# Reading a nanobody interface with a bacterial cytoplasmic protein

The starting design is a 115-residue nanobody with this sequence: QLQLVESGGGLVQAGGSMRLSCAASRNIADYNVGWHRQAPGKQRELVAKIYEDETYYADSVKGRFTISRDNTKNTVYLQMNSLKVEDTAVYYCAATEGLTFRTYWGQGTQVTVSS

Its target is a bacterial cytoplasmic protein, or possibly one domain of it: MPVGLLTLELHIPDAQSLKDKRQVLRSLKDRLRRDFNVAVAELEHHDTWQRSVVGVVTISNEEKHVNEVLQKVLGEADRILGSFLINQAVEII

Structure prediction before any mutation:
Amino acid sequence: MPVGLLTLELHIPDAQSLKDKRQVLRSLKDRLRRDFNVAVAELEHHDTWQRSVVGVVTISNEEKHVNEVLQKVLGEADRILGSFLINQAVEII
Amino acid sequence: QLQLVESGGGLVQAGGSMRLSCAASRNIADYNVGWHRQAPGKQRELVAKIYEDETYYADSVKGRFTISRDNTKNTVYLQMNSLKVEDTAVYYCAATEGLTFRTYWGQGTQVTVSS
Repeated sequence: MPVGLLTLELHIPDAQSLKDKRQVLRSLKDRLRRDFNVAVAELEHHDTWQRSVVGVVTISNEEKHVNEVLQKVLGEADRILGSFLINQAVEII
Repeated sequence: QLQLVESGGGLVQAGGSMRLSCAASRNIADYNVGWHRQAPGKQRELVAKIYEDETYYADSVKGRFTISRDNTKNTVYLQMNSLKVEDTAVYYCAATEGLTFRTYWGQGTQVTVSS
């Protein structure tokens, strides 16, 4: 029953090209799908393409396990994204 | 290999100012460089970042903190003014090389703001 949603808000400077922005998002999604039992999708991007929101979801029979998985995902995202990650939130549904 | 060393942390009274330095072992002009902080029991969060002349600040520090760089010294600075107890954390410098998804982290410097 419990479903967890992790939202990752990314900021990629305007000085970097649109191709560069797309590559950061692709690389993040690929890594998270590879390393964790989660579904990953882009939820939105801002009108300047410098901001994007990536959603990560997982489901388990225990809320504690959902939270543990998403905290591990967040820790990894923080390590590899560095300054691209500007905000995050976890929500149990 | 890129090495980053933070310095300038310490104890400061609320309302005070402090400047952090992040010295890089080689040229970082083409890196996305950011300051992050982690308070006990919390996730590490971005505070400020700089790429070329473009800067970004977390809402919690806008107007109080200023990030800058000196490429001749391979150093990035964080000027922290109007410090609050909530700013107490270990502050880390991070540099990401272009689009390689390679982020180098420093070991951190403690900032403690007392009331």

Every structure and binding outcome here is a prediction, with no experimental measurement behind it. Residues are numbered sequentially along each chain, not by an antibody scheme.

The nanobody uses its three variable loops, the CDRs, along with its framework. CDR1 and CDR2 meet the target stretch from His11 to Gln16, while Phe101 in CDR3 lies against helical target residues including Val24, Leu28 and Ile80. Both CDRs and framework touch the target's Gly82–Phe84 loop, and framework Arg44 forms a salt bridge with target Asp78. Each design is compared with its parent, the best design so far.

## Around target Pro13 and the Gly82–Phe84 loop

Asn32→Tyr/Thr103→Ser gives a far poorer predicted binder than the start. In the parent, Asn32 touches target Pro13 and Phe84 and hydrogen-bonds to target Gln16, while Thr103 bonds to the backbone of target Ile80. The mutant cannot be placed reliably, so its contacts offer no explanation.

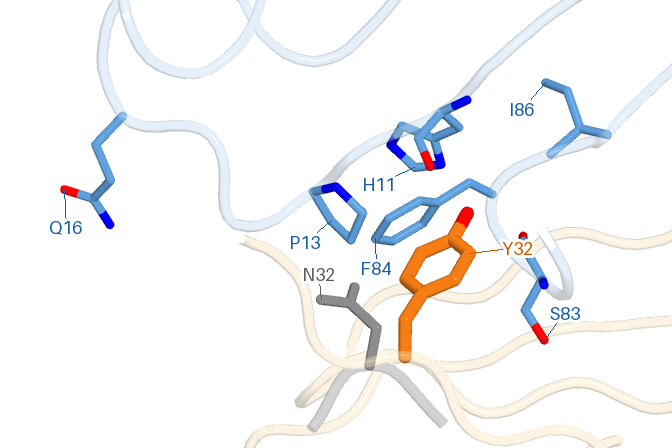
Asn32→Tyr, with the old side chain gray, the new one orange, and target residues including Pro13, Gln16 and Phe84 blue. In every panel, a dashed line is a polar contact in that particular model; the discussion ignores those that don't recur across predictions.

Asn32→Tyr/Lys49→His/Thr103→Trp is predicted to improve binding and becomes the parent. Tyr32 trades the bond to target Gln16 for contact with target Ile12. His49 still bonds to target His11 and Ser83, though no longer to the former's backbone. Trp103 keeps the bond to target Ile80 and spreads across target Leu81 through Phe84. Burying more surface under aromatic rings may help, but no mutation is isolated.

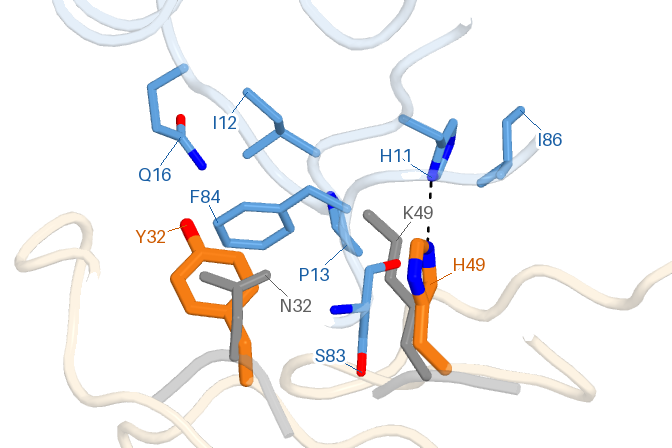
Lys49→His and Asn32→Tyr beside target His11, Ile12, Pro13 and Phe84.

Gly34→His/Glu54→Ile/Trp103→Thr comes out far behind in the prediction. It removes Trp103's broad ring and the carboxylate of Glu54, which bonds to target Gln50 and the backbone of target Asp14. Histidine may also crowd the spot where Gly34 grazes target Ser83, though there is no dependable structure to check.

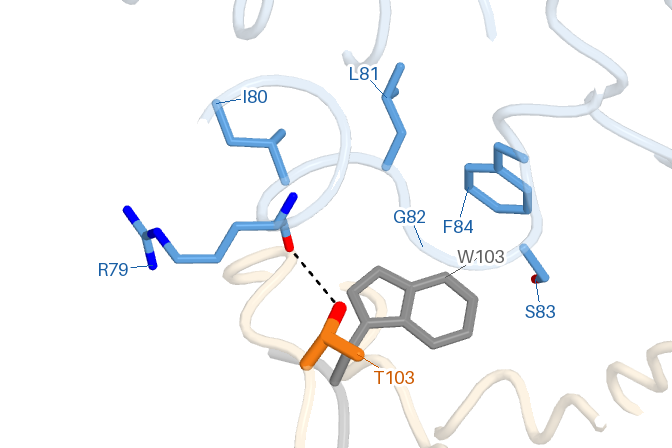
Trp103→Thr with the target segment from Arg79 to Phe84.

Val33→Gln/Glu54→Leu/Trp103→Tyr is expected to be a much weaker binder. Val33 only brushes target Ser83, so glutamine might instead disturb the nanobody's own packing. Leucine cannot reproduce Glu54's side-chain hydrogen bonds, and tyrosine offers the target loop a smaller ring. How this design sits is uncertain.

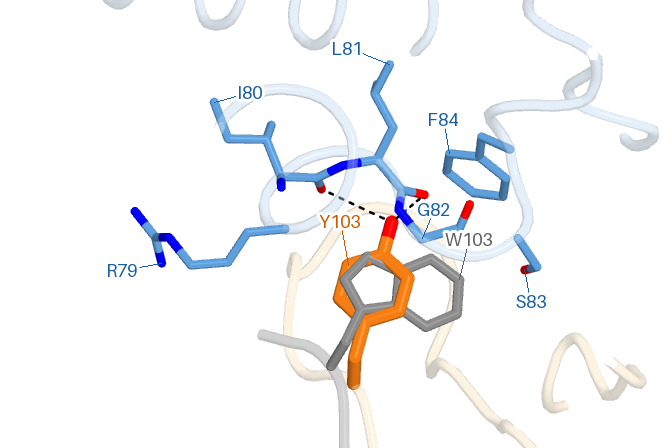
Trp103→Tyr alongside target Ile80, Leu81, Gly82 and Phe84.

## CDR3 and the target surface from Val24 to Phe84

Gly98→Asn/Leu99→Ile is predicted to weaken binding. The parent's Leu99 rests on target Val24 and Phe84, whereas Ile99 makes only a hydrogen bond from its backbone to target Gln23. Asn98 finds no lasting partner, and the binder's Phe101 leaves target Ile80. Lost hydrophobic contact is a plausible cause: leucine and isoleucine share a size but differ in shape.

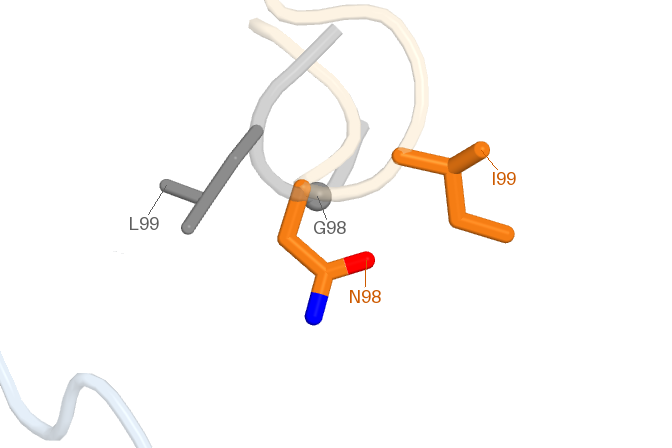
Leu99→Ile and Gly98→Asn, with the parent superimposed on the new pose.

Tyr56→Phe/Ala94→Asn/Trp103→Met makes a much poorer predicted binder, with no trustworthy placement. Tyr56, which lies against target His11 and Ile86, loses its hydroxyl. A larger polar group replaces Ala94 at the edge of target Ser83, and a flexible chain replaces Trp103's flat ring. Any of these could contribute.

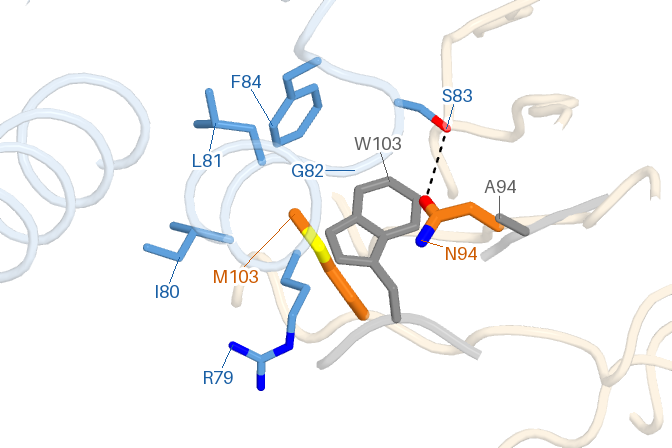
Trp103→Met and Ala94→Asn near target Gly82, Ser83 and Phe84.

With Ala94→Asn/Trp103→Gln, predicted binding is again greatly impaired. Both mutations bring amides toward target Ser83, and burying an amide is costly unless it finds hydrogen-bond partners. That remains a guess, because the new contacts are unresolved and Asn94 never appears alone.

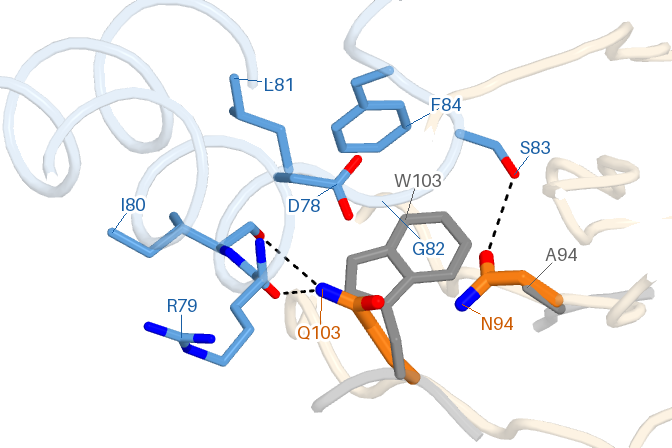
Trp103→Gln and Ala94→Asn with target residues Asp78 through Phe84.

## The His11–Asp14 stretch and the Phe84 patch

Tyr32→Lys/Tyr51→Ile/Glu52→Met is predicted to weaken binding sharply. In the parent, both tyrosines lean on target Pro13, while Glu52 has no regular partner. Aromatic faces pack well against proline, so removing them together may be costly, but the mutant yields no reliable complex to confirm this.

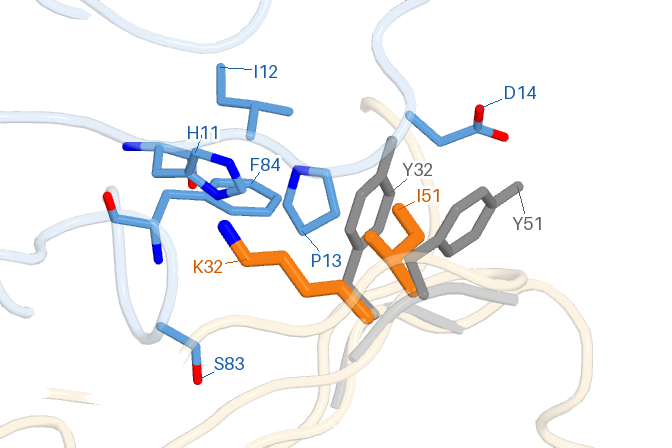
Tyr32→Lys and Tyr51→Ile, overlaid on the parent's pose near target Pro13, Asp14 and Phe84.

His49→Lys/Phe101→Leu comes out ahead in the prediction, and both mutations carry forward. The restored Lys49 again bonds to the backbone of target His11 as well as that of target Ser83; a long side chain ending in an amine suits backbone carbonyls. Leu101 touches target Phe84, where Phe101 touched target Val24, Ser27 and Ile80. The binder's Thr96 also regains target Phe84. Either mutation could account for the gain.

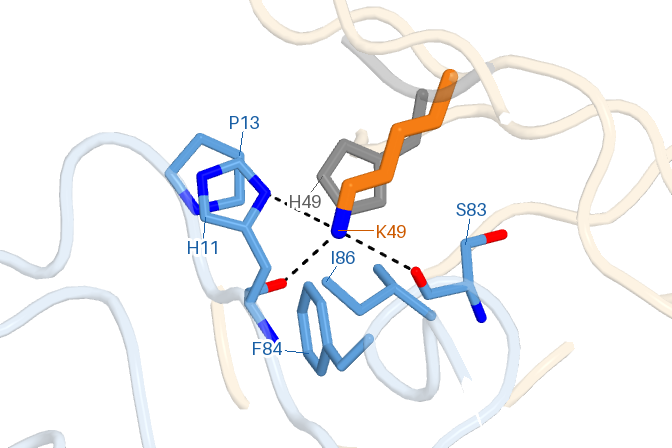
His49→Lys among target His11, Pro13, Ser83 and Ile86.

Glu52→Lys/Gly98→Leu/Trp103→Ser leaves predicted binding about level, so the parent stays. Lys52 removes a negative charge near target Asp14 without making a stable contact. Leu98 reaches target Asp20, Val24 and Phe84, but its neighbor Leu99 lets go of the first two. Ser103 bonds to the backbone of target Ile80 and Gly82 while giving up tryptophan's packing. The gains and losses appear to cancel.

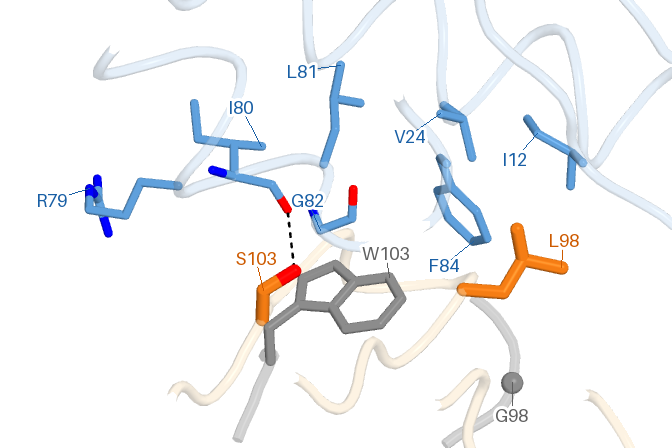
Trp103→Ser and Gly98→Leu with target Val24, Ile80, Gly82 and Phe84.

Tyr32→Met/Lys49→Phe/Tyr56→Gln/Leu99→Trp is expected to bind far more weakly. Phenylalanine cannot supply Lys49's side-chain bonds to target His11 and Ser83, and the rings against target Pro13 and Ile86 disappear from positions 32 and 56. Tryptophan may be too bulky for Leu99's place by target Val24. Without a credible pose, these remain possibilities.

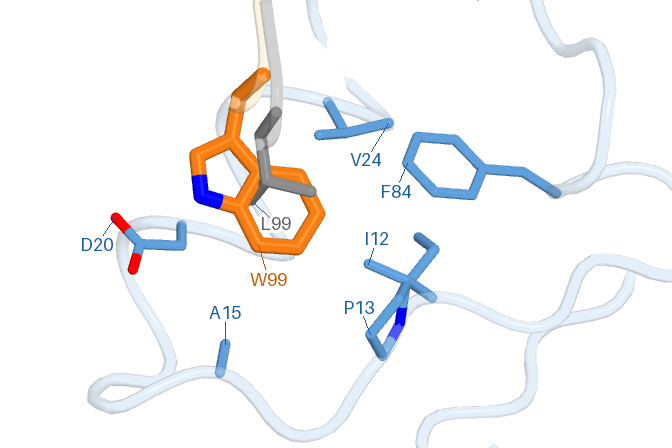
Leu99→Trp near target Asp20, Val24 and Phe84.

Tyr32→Asn/Asp53→Gly/Glu54→Phe/Leu101→Phe falls far behind in the prediction. Positions 32 and 101, both touching target Phe84, return to their starting residues. CDR2 loses Asp53, which has no consistent target contact, and gains a large ring where Glu54 meets target Pro13. The complex is too uncertain to show which change matters.

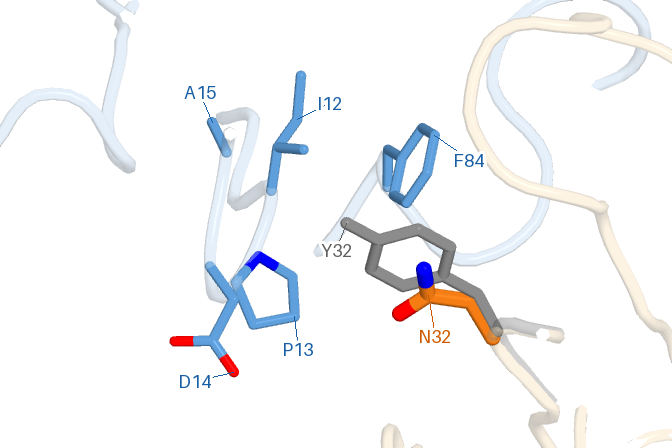
Tyr32→Asn, superimposed on the parent's pose beside target Ile12, Pro13 and Phe84.

Glu52→Lys/Gly98→Leu/Thr100→Pro/Trp103→Ser is predicted to strengthen binding and becomes the parent. Lys52 replaces repulsion from target Asp14 with a salt bridge. Leu98 covers target Asp20 and Val24, which glycine did not reach, and Ser103 bonds to the backbone of target Ile80 and Gly82. The binder's Leu101 now fits among target Val24, Ser27, Ile80, Leu81 and Phe84.

Only Pro100 separates this design from the earlier Glu52→Lys/Gly98→Leu/Trp103→Ser, so proline makes the difference in this background. Yet neither threonine nor proline holds a steady target contact there. Proline restricts the backbone and may shape CDR3 so that its neighbors fit better.

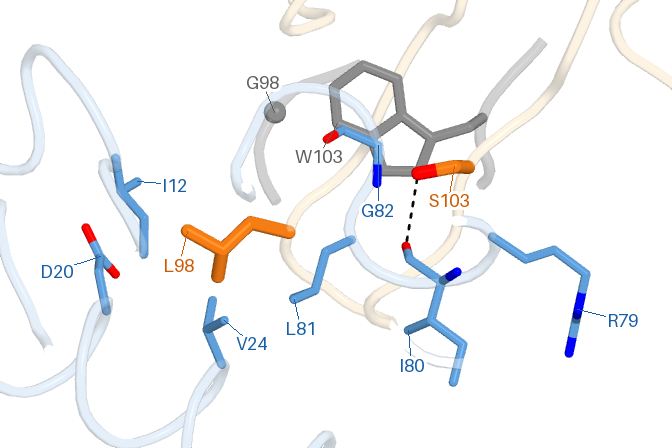
Trp103→Ser and Gly98→Leu beside target Asp20, Val24, Ile80 and Gly82.

## The target helices and their neighboring loops

Tyr32→Val/Gly34→Asp/Leu101→Glu/Ser103→Val is a far poorer predicted binder, and no clear pose emerges. Glutamate would put a charge into Leu101's largely nonpolar site, and aspartate would add another beside target Ser83. The valines remove Tyr32's ring and Ser103's hydroxyl. The cost of stripping water from charged groups is one plausible explanation.

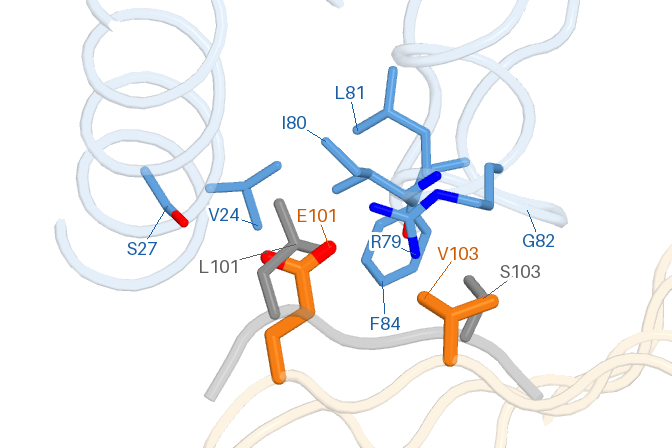
Leu101→Glu and Ser103→Val, overlaid on the parent's pose with target Val24, Ile80 and Phe84.

Tyr51→Ala/Thr96→Tyr/Leu99→Gln is predicted to impair binding severely. Alanine is too short to match Tyr51's coverage of target Pro13 and Asp14. Tyrosine may not fit where Thr96 bonds to the backbone of target Ser83, and glutamine changes the contact with target Gln23. The mutant's own contacts cannot be assigned.

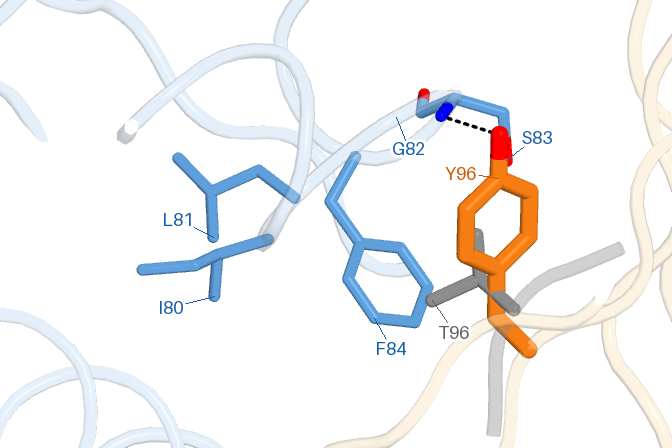
Thr96→Tyr with target Ile80 through Phe84.

Leu98→Phe/Arg102→Trp is expected to be a much weaker binder. Leu98 fits against target Asp20 and Val24, while Arg102 only skims target Ile80. The new rings might crowd or reshape CDR3, although no convincing complex is available to show it.

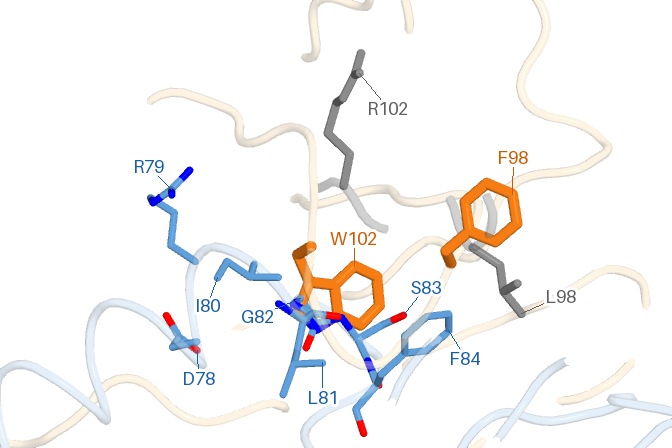
Leu98→Phe and Arg102→Trp, placed on the parent's pose near target Arg79, Ile80 and Phe84.

Tyr32→Arg/Tyr51→Leu/Leu98→Ile/Leu101→Thr comes out far behind in the prediction. Here the new contacts can be read: Arg32 forms a salt bridge with target Asp14, but Lys52 loses its own, and neither Arg32 nor Leu51 holds target Pro13. Ile98 extends to target Ile12, Gln23 and Phe84, while Thr101 keeps only target Val24. The added contacts apparently do not repay the lost packing.

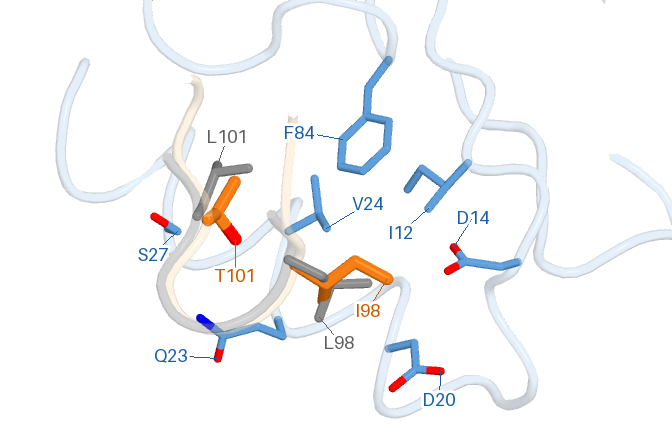
Leu101→Thr and Leu98→Ile among target Asp20, Gln23, Val24 and Phe84.

Lys52→Tyr/Tyr56→Asp/Thr96→Ala/Ser103→Tyr is predicted to weaken binding greatly. It removes the charge paired with target Asp14, puts an acid by hydrophobic target Ile86, and replaces the small hydroxyl residues that bond to the target backbone. With the pose undetermined, the loss cannot be divided among them.

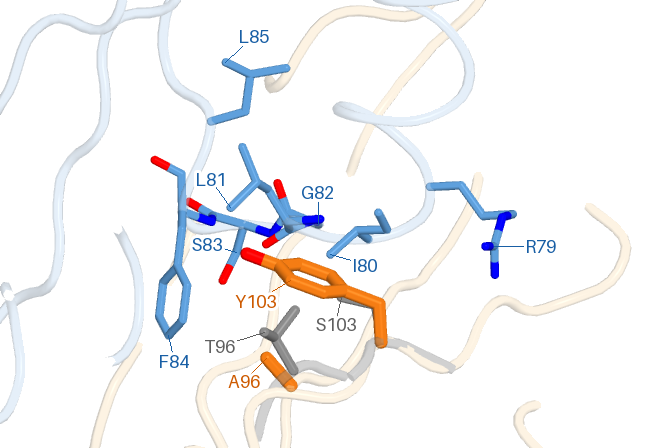
Ser103→Tyr and Thr96→Ala, overlaid on the parent's pose by target Ile80, Gly82 and Ser83.

## The whole interface

The best design overall has this sequence: QLQLVESGGGLVQAGGSMRLSCAASRNIADYYVGWHRQAPGKQRELVAKIYKDETYYADSVKGRFTISRDNTKNTVYLQMNSLKVEDTAVYYCAATELLPLRSYWGQGTQVTVSS

It carries Asn32→Tyr/Glu52→Lys/Gly98→Leu/Thr100→Pro/Phe101→Leu/Thr103→Ser and is a far better predicted binder than the start, with a confidently modelled interface. It includes the very pair of mutations that fares so poorly in the first design, which shows how much a mutation's effect depends on its surroundings.

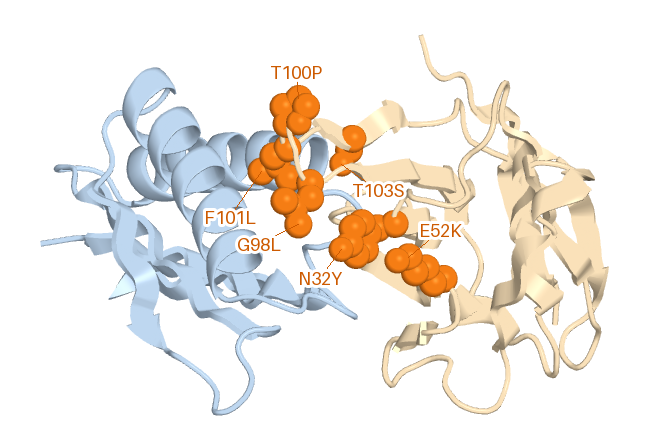
The final complex, with the target pale blue, the binder pale orange, and side chains that differ from the start as orange spheres.

The predictions favor aromatic side chains at binder positions 32 and 51 against target Pro13, lysine at 49 for the backbone of target His11 and Ser83, and a positive charge at 52 opposite target Asp14. In CDR3 they favor leucines at 98 and 101 around target Val24, with proline at 100. Thr96 and Ser103 supply hydrogen bonds to the target backbone, though tryptophan also serves at 103 in earlier parents. Every parent retains Tyr56 by target Ile86, along with framework Arg44, Leu46 and Trp105.

The predictions tend to disfavor designs that strip the rings from target Pro13, make binder position 101 polar, enlarge positions 34, 94 or 96 beside target Ser83, or add large rings at 98, 99 or 102. These cautions come from combined mutations, so they describe patterns more securely than the effect of any single residue.